Substitutions in a nanobody against a bacterial EthD domain-containing protein

The target is a bacterial EthD domain-containing protein.

Target sequence: MFKAIILLKKKEDVTPEQFKDWWINSHSPKAAKLPNIRKLCFNLVENEGEKAFDGVAEQWFDSQEDFENAYASEIGQMVAADSISNVLKRERLFVKEHDII

Starting nanobody, numbered sequentially along the chain: QVQLVESGGGLVQAGGSLRLSCAASGFTVDSANMAWFRRAPGKEREFVAAIRWSRGRDYYADSVKGRFTISRDHAKNTVSLQMNSLRPEDTAVYYCAASEDERSGMFMAGDMDYWGQGTRVTVSA

This is the structural model for those sequences.
């Protein structure tokens, strides 16, 4: 199982509610169609005050190759472009899960 | 100093073939991704193909699958793009690009660390 984390920072002139509406209602249906994605979870950051990121997406694939194939596809290109055009900052982390409990 | 130099562009009739080449110098390639992007008139750069330099795993945009083949030559430090069954929609400036880390796994132009100057491909009807 391969896991990627996508960190999103909203644009300065976008309200938290506008960010939520775009991300959850507009973007998430597109991201759910990524080829061979096994699980997708969107986490809205609820910290008050200034925050480094406003959204944290978790994506699970069978392999890094499947993740890369998904983003090479037409659907993946459109999903990535939608994020890039709607956010100030987008970062990716490839992670290894260590289940503690 | 990193340099990427493309060559092989030109004019070709629809249905024809063309081979692009990209000579790379001046960077560490062990975990690098090498990629081709293209920009059609009035459009933004879009992903075409990528290859992991060390392992040779390749990736293609849906619009070029089965027609284009990316390959690498370790001895010459080059990446090539074989373009077959060309269509007028393939007309663009083609750019060689590279990233030194796995961020390029998303295959977006903003993920690339280095760019070539581009080579023009025109596909006539």
């Amino acid at each position: 199982m391969f896991k990627a984390i996508i960190l999103l920072k909203k644009k300065e002139d976008v309200t938290p509610e506008q960010f939520k509406d775009w991300w959850i209602n507009s973007h998430s249906p597109k991201a759910a169609k990524l080829p061979n994605i096994r699980k997708l979870c969107f986490n809205l950051v609820e910290n008050e005050g200034e925050k480094a990121f406003d959204g944290v997406a978790e994506q699970w694939f069978d392999s890094q190759e499947d993740f890369e194939n998904a983003y090479a596809s037409e659907i993946g290109q459109m999903v990535a472009a939608d994020s890039i055009s709607n956010v100030l900052k987008r970062e990716r982390l490839f992670v290894k899960e260590h289940d503690i409990i | 100093q990193v340099q990427l130099v493309e060559s092989g562009g030109g004019l070709v009739q629809a249905g024809g073939s063309l081979r692009l080449s990209c000579a790379a110098s001046g960077f560490t390639v062990d975990s690098a991704n090498m990629a081709w992007f293209r920009r059609a008139p009035g459009k933004e750069r879009e992903f075409v193909a990528a290859i992991r330099w060390s392992r040779g795993r390749d990736y293609y945009a849906d619009s070029v699958k089965g027609r284009f083949t990316i390959s690498r030559d370790h001895a010459k430090n080059t990446v090539s793009l074989q373009m077959n069954s060309l269509r007028p929609e393939d007309t663009a400036v083609y750019y060689c690009a590279a990233s030194e880390d796995e961020r390029s796994g998303m295959f977006m132009a903003g993920d690339m660390d280095y760019w070539g100057q581009g080579t023009r491909v025109t596909v006539s009807a």

All structures and binding outcomes here are predictions from modelled interfaces, not measurements.

1. The first candidate carries R52V in the nanobody's CDR2, where arginine forms a salt bridge with the target's helical residue E68. The variant shows greatly reduced predicted binding relative to the starting design, which remains the running best. No reliable binding arrangement emerges, probably because a short, uncharged valine can neither reach nor pair with the carboxylate.

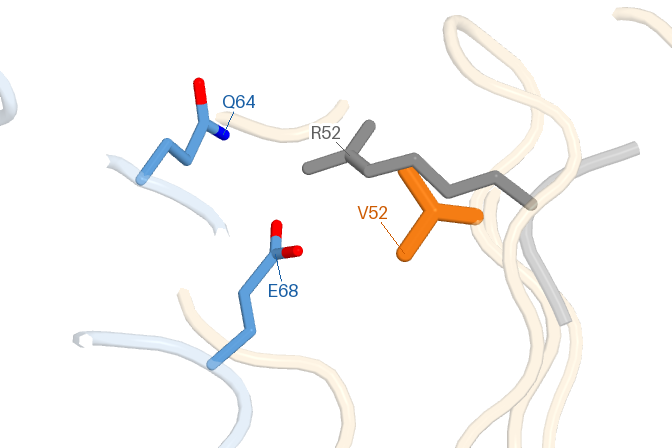
R52V beside target Q64 and E68, with the old side chain gray, the new one orange and target residues blue. Only one of the repeated predictions is pictured each time, with dashes for its possible hydrogen bonds; only those that persist from model to model count as bonds in the text.

2. R57H changes a CDR2 arginine that rests against target E65 and pairs with its charge, while D111Y changes the CDR3 aspartate paired with target R92. The prediction is strongly unfavorable, and the complex is uncertain. Neither mostly neutral histidine nor tyrosine is likely to sustain the original salt bridge, although their separate costs are unknown.

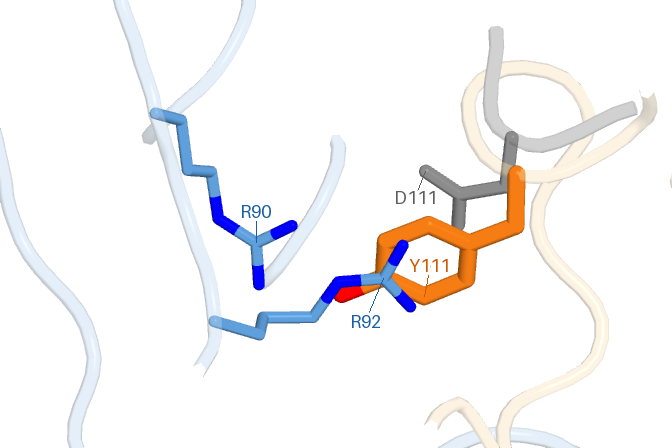
D111Y near target R90 and R92, overlaid on the earlier design's pose.

3. Y59S replaces a CDR2 tyrosine that hydrogen-bonds to target E68 and lies against E68 and N69. M106D replaces a CDR3 methionine with no persistent contact. Here the call is that predicted binding is sharply down. The new contacts cannot be assigned, but serine may be too short to stand in for tyrosine, and aspartate adds negative charge near an acidic helix.

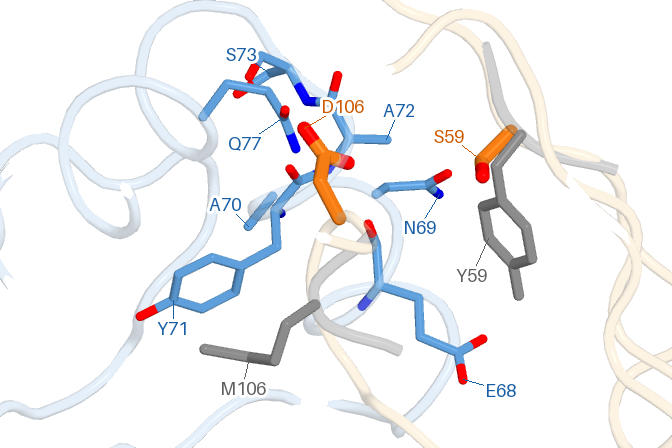
Y59S and M106D on the earlier pose, with target E68 through S73 and Q77.

4. E102N alters a CDR3 glutamate that only grazes F94 on a target strand. The variant shows essentially unchanged predicted binding and is not carried forward. Asparagine makes no lasting contact, suggesting that this position contributes little to the interface.

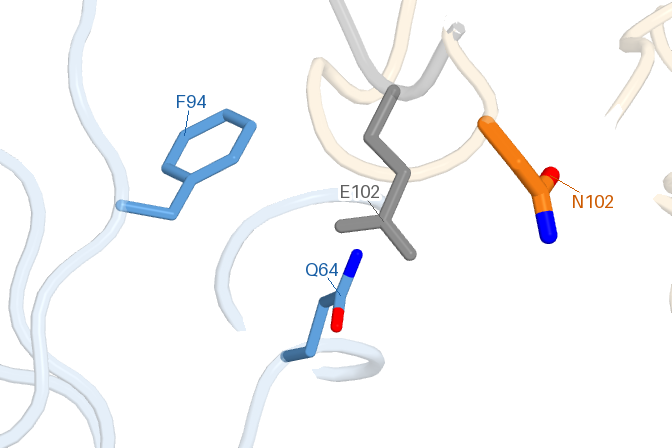
E102N with target Q64 and F94.

5. M106F and A109P change two CDR3 residues, neither in steady contact with the target. The pair is computed to be highly unfavorable, with no dependable placement of the nanobody. The original contacts do not explain this, though a rigid ring at 106 or a restricted backbone at 109 could disturb the loop.

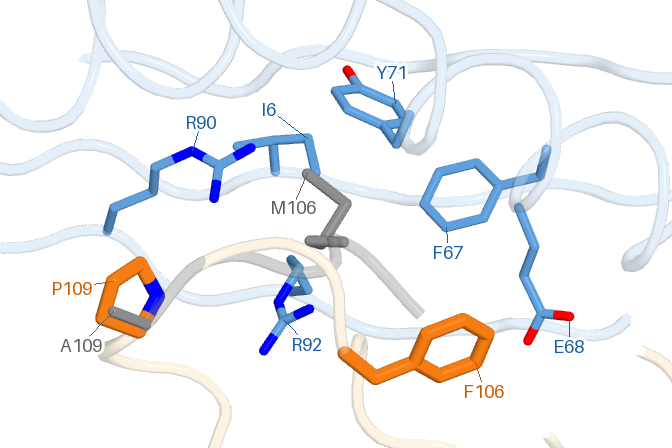
M106F and A109P on the earlier pose, with target I6, F67, E68, Y71, R90 and R92.

6. Y59R replaces the tyrosine lying against target E68 and N69, and E102W replaces the glutamate at the edge of target F94. Predicted binding falls steeply, and the model settles on no clear complex. Arginine might seem suited to an acidic helix, but it may not reproduce the ring's fit. The bulky tryptophan could also be responsible.

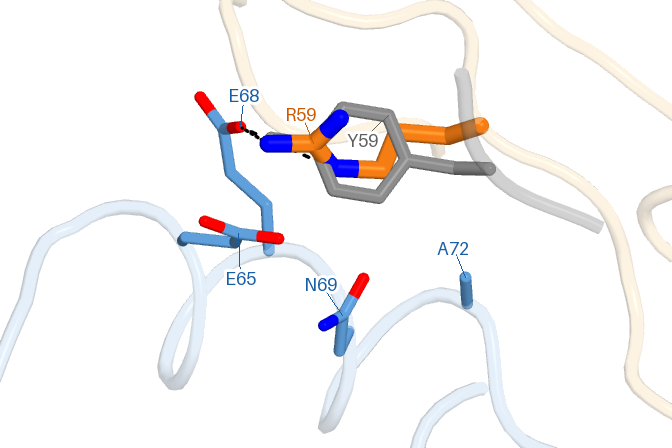
Y59R with target E65, E68, N69 and A72.

7. Y59R again removes the tyrosine that bonds to target E68, now alongside R103S at a CDR3 position with no stable contact. This variant shows much weaker predicted binding, without a well-defined interface. A second loss with a different partner casts suspicion on Y59R, although it does not isolate it.

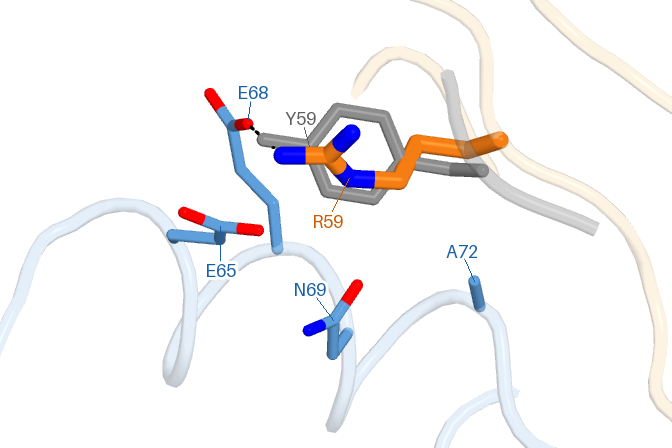
Y59R beside target E65, E68, N69 and A72.

8. R57H changes the salt-bridge partner of target E65. F107I changes a CDR3 phenylalanine that sits against target E68, Y71 and A72 and hydrogen-bonds through its backbone to target Q77. The modelled effect is strongly unfavorable, leaving the contacts unresolved. A branched side chain may cover this helical surface less well than a flat ring, and the charge at 57 may also be missed.

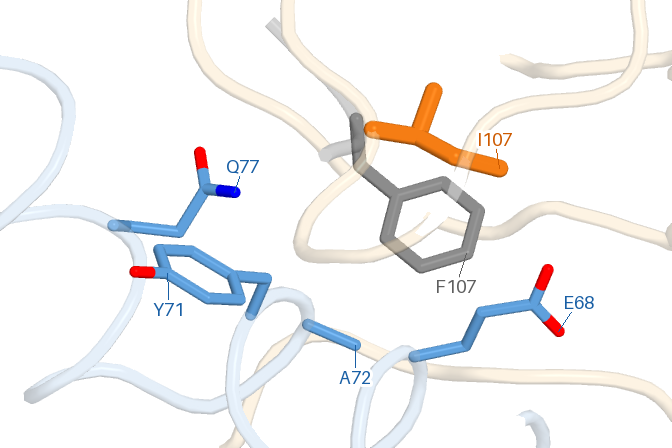
F107I on the earlier pose, with target E68, Y71, A72 and Q77.

9. F107D replaces the same ring beside target E68, Y71 and A72, while D111E lengthens the partner of target R92. The call is a large drop in expected binding. No trustworthy complex results. Aspartate at 107 is plausibly repelled by target E68, and glutamate at 111 keeps its charge but may misplace it.

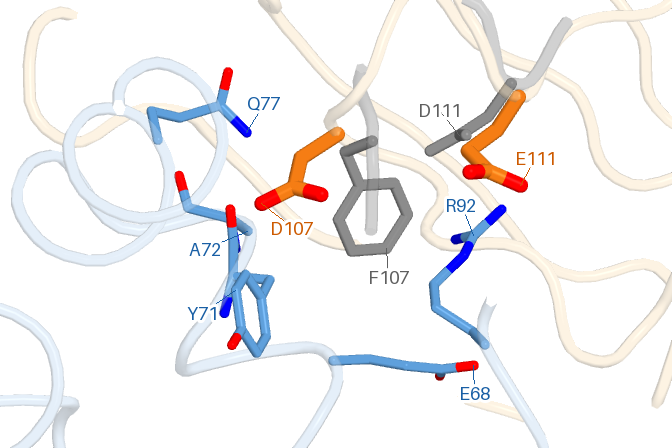
F107D and D111E on the earlier pose, with target E68, Y71, A72, Q77 and R92.

10. S104P alters a CDR3 serine that only brushes target R92. The variant shows improved predicted binding and becomes the running best. Proline nestles against the target's strand residues F2 and F94 and helical residues Q64 and F67. Nearby, the backbones of binder G105 and M106 gain hydrogen bonds to target E68 and Q77, respectively, and M106 meets target R90. A compact, nonpolar side chain probably suits this aromatic patch and helps seat the adjoining loop.

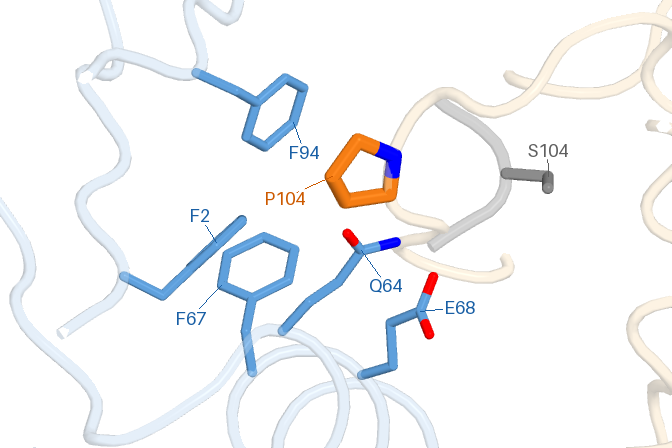
S104P with target F2, Q64, F67, E68 and F94, the old binder overlaid on the new pose.

11. F107S replaces the ring now resting on target E68 and A72, and M108F replaces a CDR3 methionine lying along the target helix at A80, A81 and I84. The prediction is very unfavorable, with no convincing bound arrangement. Serine offers little packing surface, and phenylalanine may follow the helix less readily than flexible methionine does.

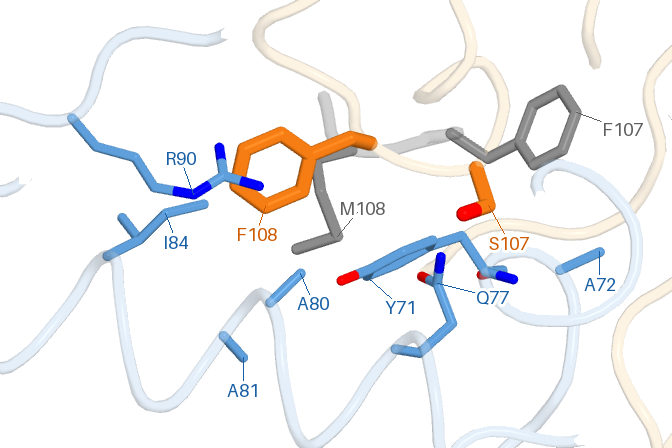
F107S and M108F on the earlier pose, with target Y71, A72, Q77, A80, A81, I84 and R90.

12. P104V changes the proline against target F2, Q64, F67 and F94, while F107W enlarges the ring on target E68 and A72. Predicted binding is up, and both substitutions enter the running best. Valine keeps the proline's contacts and adds target E68. Tryptophan retains the packing and the backbone bond to target Q77, and adds a hydrogen bond to the backbone of target E68. A close approach between two positive residues, binder R103 and target R92, also disappears. The indole NH, a donor that phenylalanine lacks, may help, but neither substitution can be credited alone.

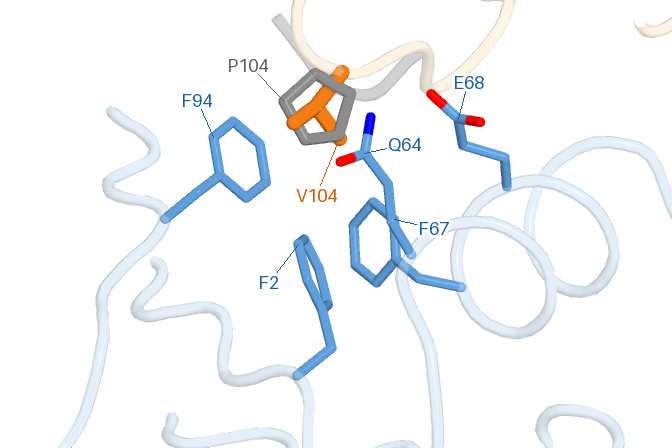
P104V with target F2, Q64, F67, E68 and F94.

13. V104Y replaces the valine in the target's aromatic patch, and W107L replaces the tryptophan on target E68 and A72. The variant shows severely reduced predicted binding, and its placement is uncertain. Tyrosine may be too large for a site that accepts proline and valine, while leucine supplies neither a flat ring nor a side-chain hydrogen bond.

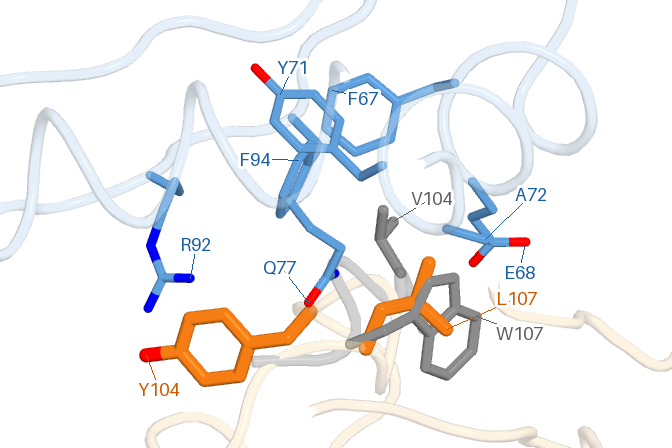
V104Y and W107L on the earlier pose, with target F67, E68, Y71, A72, Q77, R92 and F94.

14. Y59R and D111E alter the tyrosine bonded to target E68 and the aspartate paired with target R92. The computed effect is heavily unfavorable, and no contacts can be read reliably. Both new residues carry charges opposite to their target neighbors, so shape and reach appear to matter as well as charge at one or both sites.

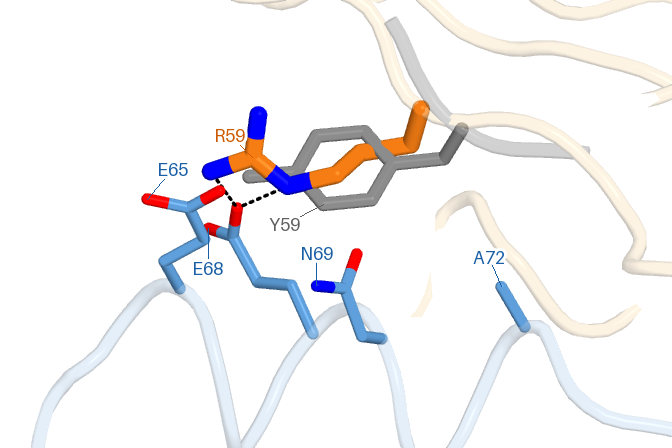
Y59R near target E65, E68, N69 and A72.

15. R103N changes an arginine that now skims target E68, and W107R changes the tryptophan engaging target E68, A72 and Q77. The call is that modelled binding is far lower, with no settled interface. Because binder R103 makes so little contact here, losing the aromatic face at 107 is the likelier cause, though it is not tested separately.

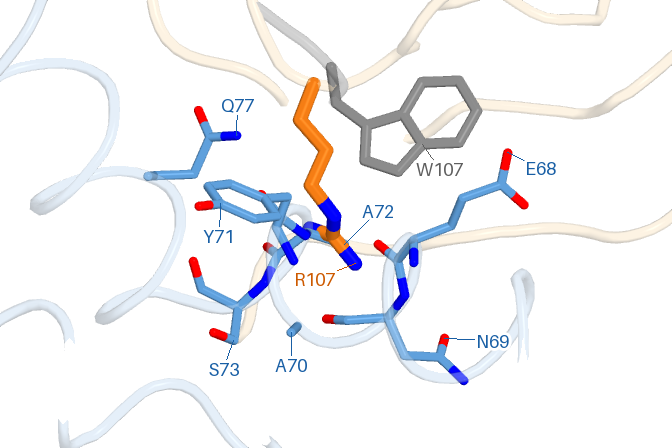
W107R on the earlier pose, with target E68 through S73 and Q77.

16. Y59N shortens the residue against target E68 and N69, while G105R replaces the glycine whose backbone bonds to target E68. The variant shows much poorer predicted binding and yields no credible complex. Asparagine probably lacks the tyrosine's reach and surface, and arginine may crowd a place where CDR3 runs close to the helix.

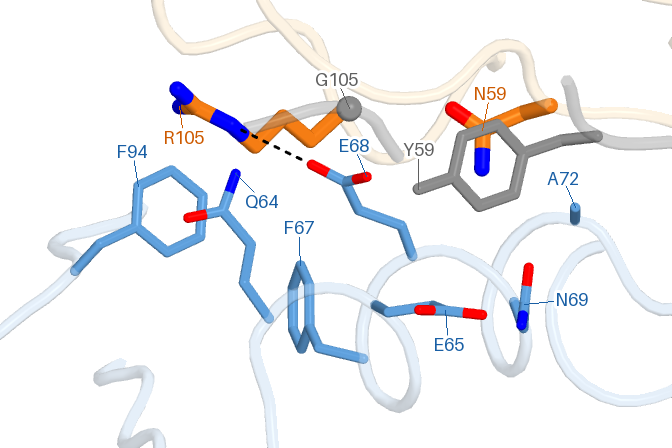
G105R and Y59N with target Q64, E65, F67, E68, N69, A72 and F94.

17. D58T changes a CDR2 aspartate with no regular target contact, and V104P restores proline where valine touches target F2, Q64, F67, E68 and F94. The prediction is favorable, and this candidate becomes the running best. Threonine makes no steady contact either, and proline meets the same residues as valine. Binder R103 now leans on target F94 and hydrogen-bonds to the backbone of target R92, although their positive charges come close. Proline may stiffen the loop in a useful shape, but removing a negative charge from CDR2 could contribute too.

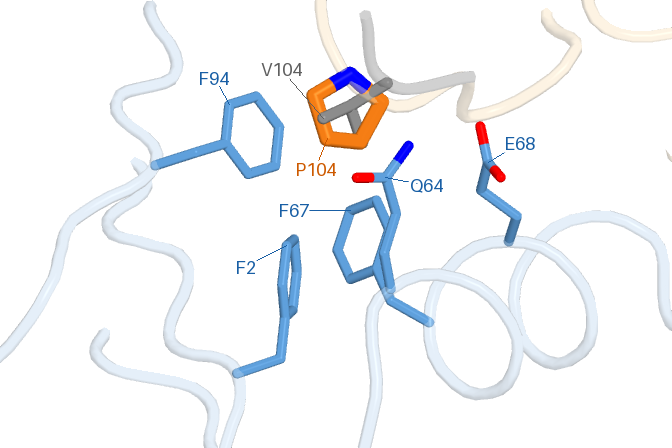
V104P with target F2, Q64, F67, E68 and F94.

18. Y59Q replaces the tyrosine on target E68 and N69, and R103A trims the arginine engaging target R92 and F94. Predicted binding is down, and the running best stands. Glutamine touches target E68, N69 and A72, but hydrogen-bonds to N69 instead of E68, while alanine makes no sustained contact. Binder W107 gains target Y71, whereas binder F47 loses target Q77 and binder P104 loses target E68. A looser hold on target E68, the lost arginine contacts, or both may explain the decline.

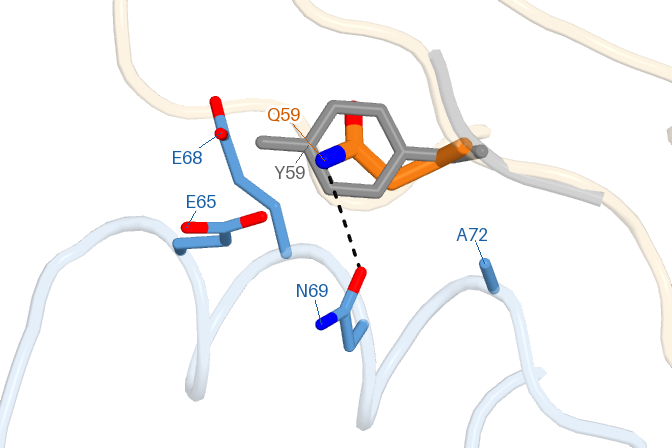
Y59Q with target E65, E68, N69 and A72.

The best design overall is candidate 17, which differs from the start by D58T, S104P and F107W. Its predicted binding is far better than that of the starting design, and its interface is modelled with confidence.

Final sequence: QVQLVESGGGLVQAGGSLRLSCAASGFTVDSANMAWFRRAPGKEREFVAAIRWSRGRTYYADSVKGRFTISRDHAKNTVSLQMNSLRPEDTAVYYCAASEDERPGMWMAGDMDYWGQGTRVTVSA

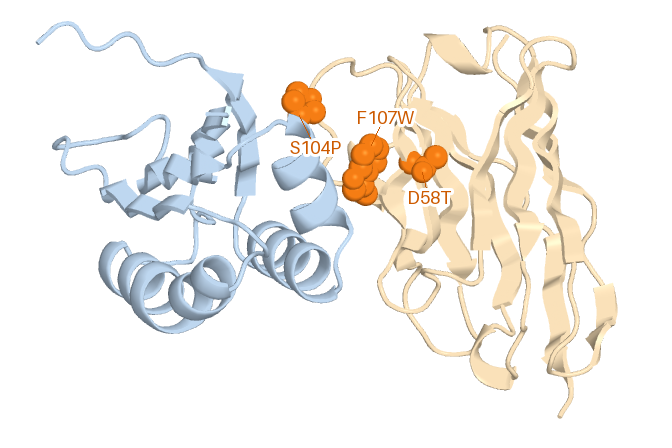
The final complex, with the target pale blue, the binder pale orange and side chains that differ from the start as orange spheres.

The predictions favor a CDR3 that spans the target's helices and strands. Position 104 suits a compact, nonpolar residue, proline or valine, against target F2, F67 and F94. Position 107 suits an aromatic ring over target E68 and A72, with tryptophan also offering a hydrogen bond. Around them, the best design keeps R103 against target F94, G105 bonded to target E68, M106 among target F67, Y71, R90 and R92, and M108 along the target helix from Q77 to I84.

The favored polar contacts are binder R52 and Y59 with target E68, binder R57 with target E65, and binder D111 with target R92. Framework residues F47 and D62 extend the interface around target A72 to Q77, but are not varied. The predictions argue most directly against losing the salt bridge at 52. On the less certain evidence of paired substitutions, they also discourage replacing binder R57, Y59 or D111, placing a nonaromatic residue at 107, and putting large side chains at 104 or 105.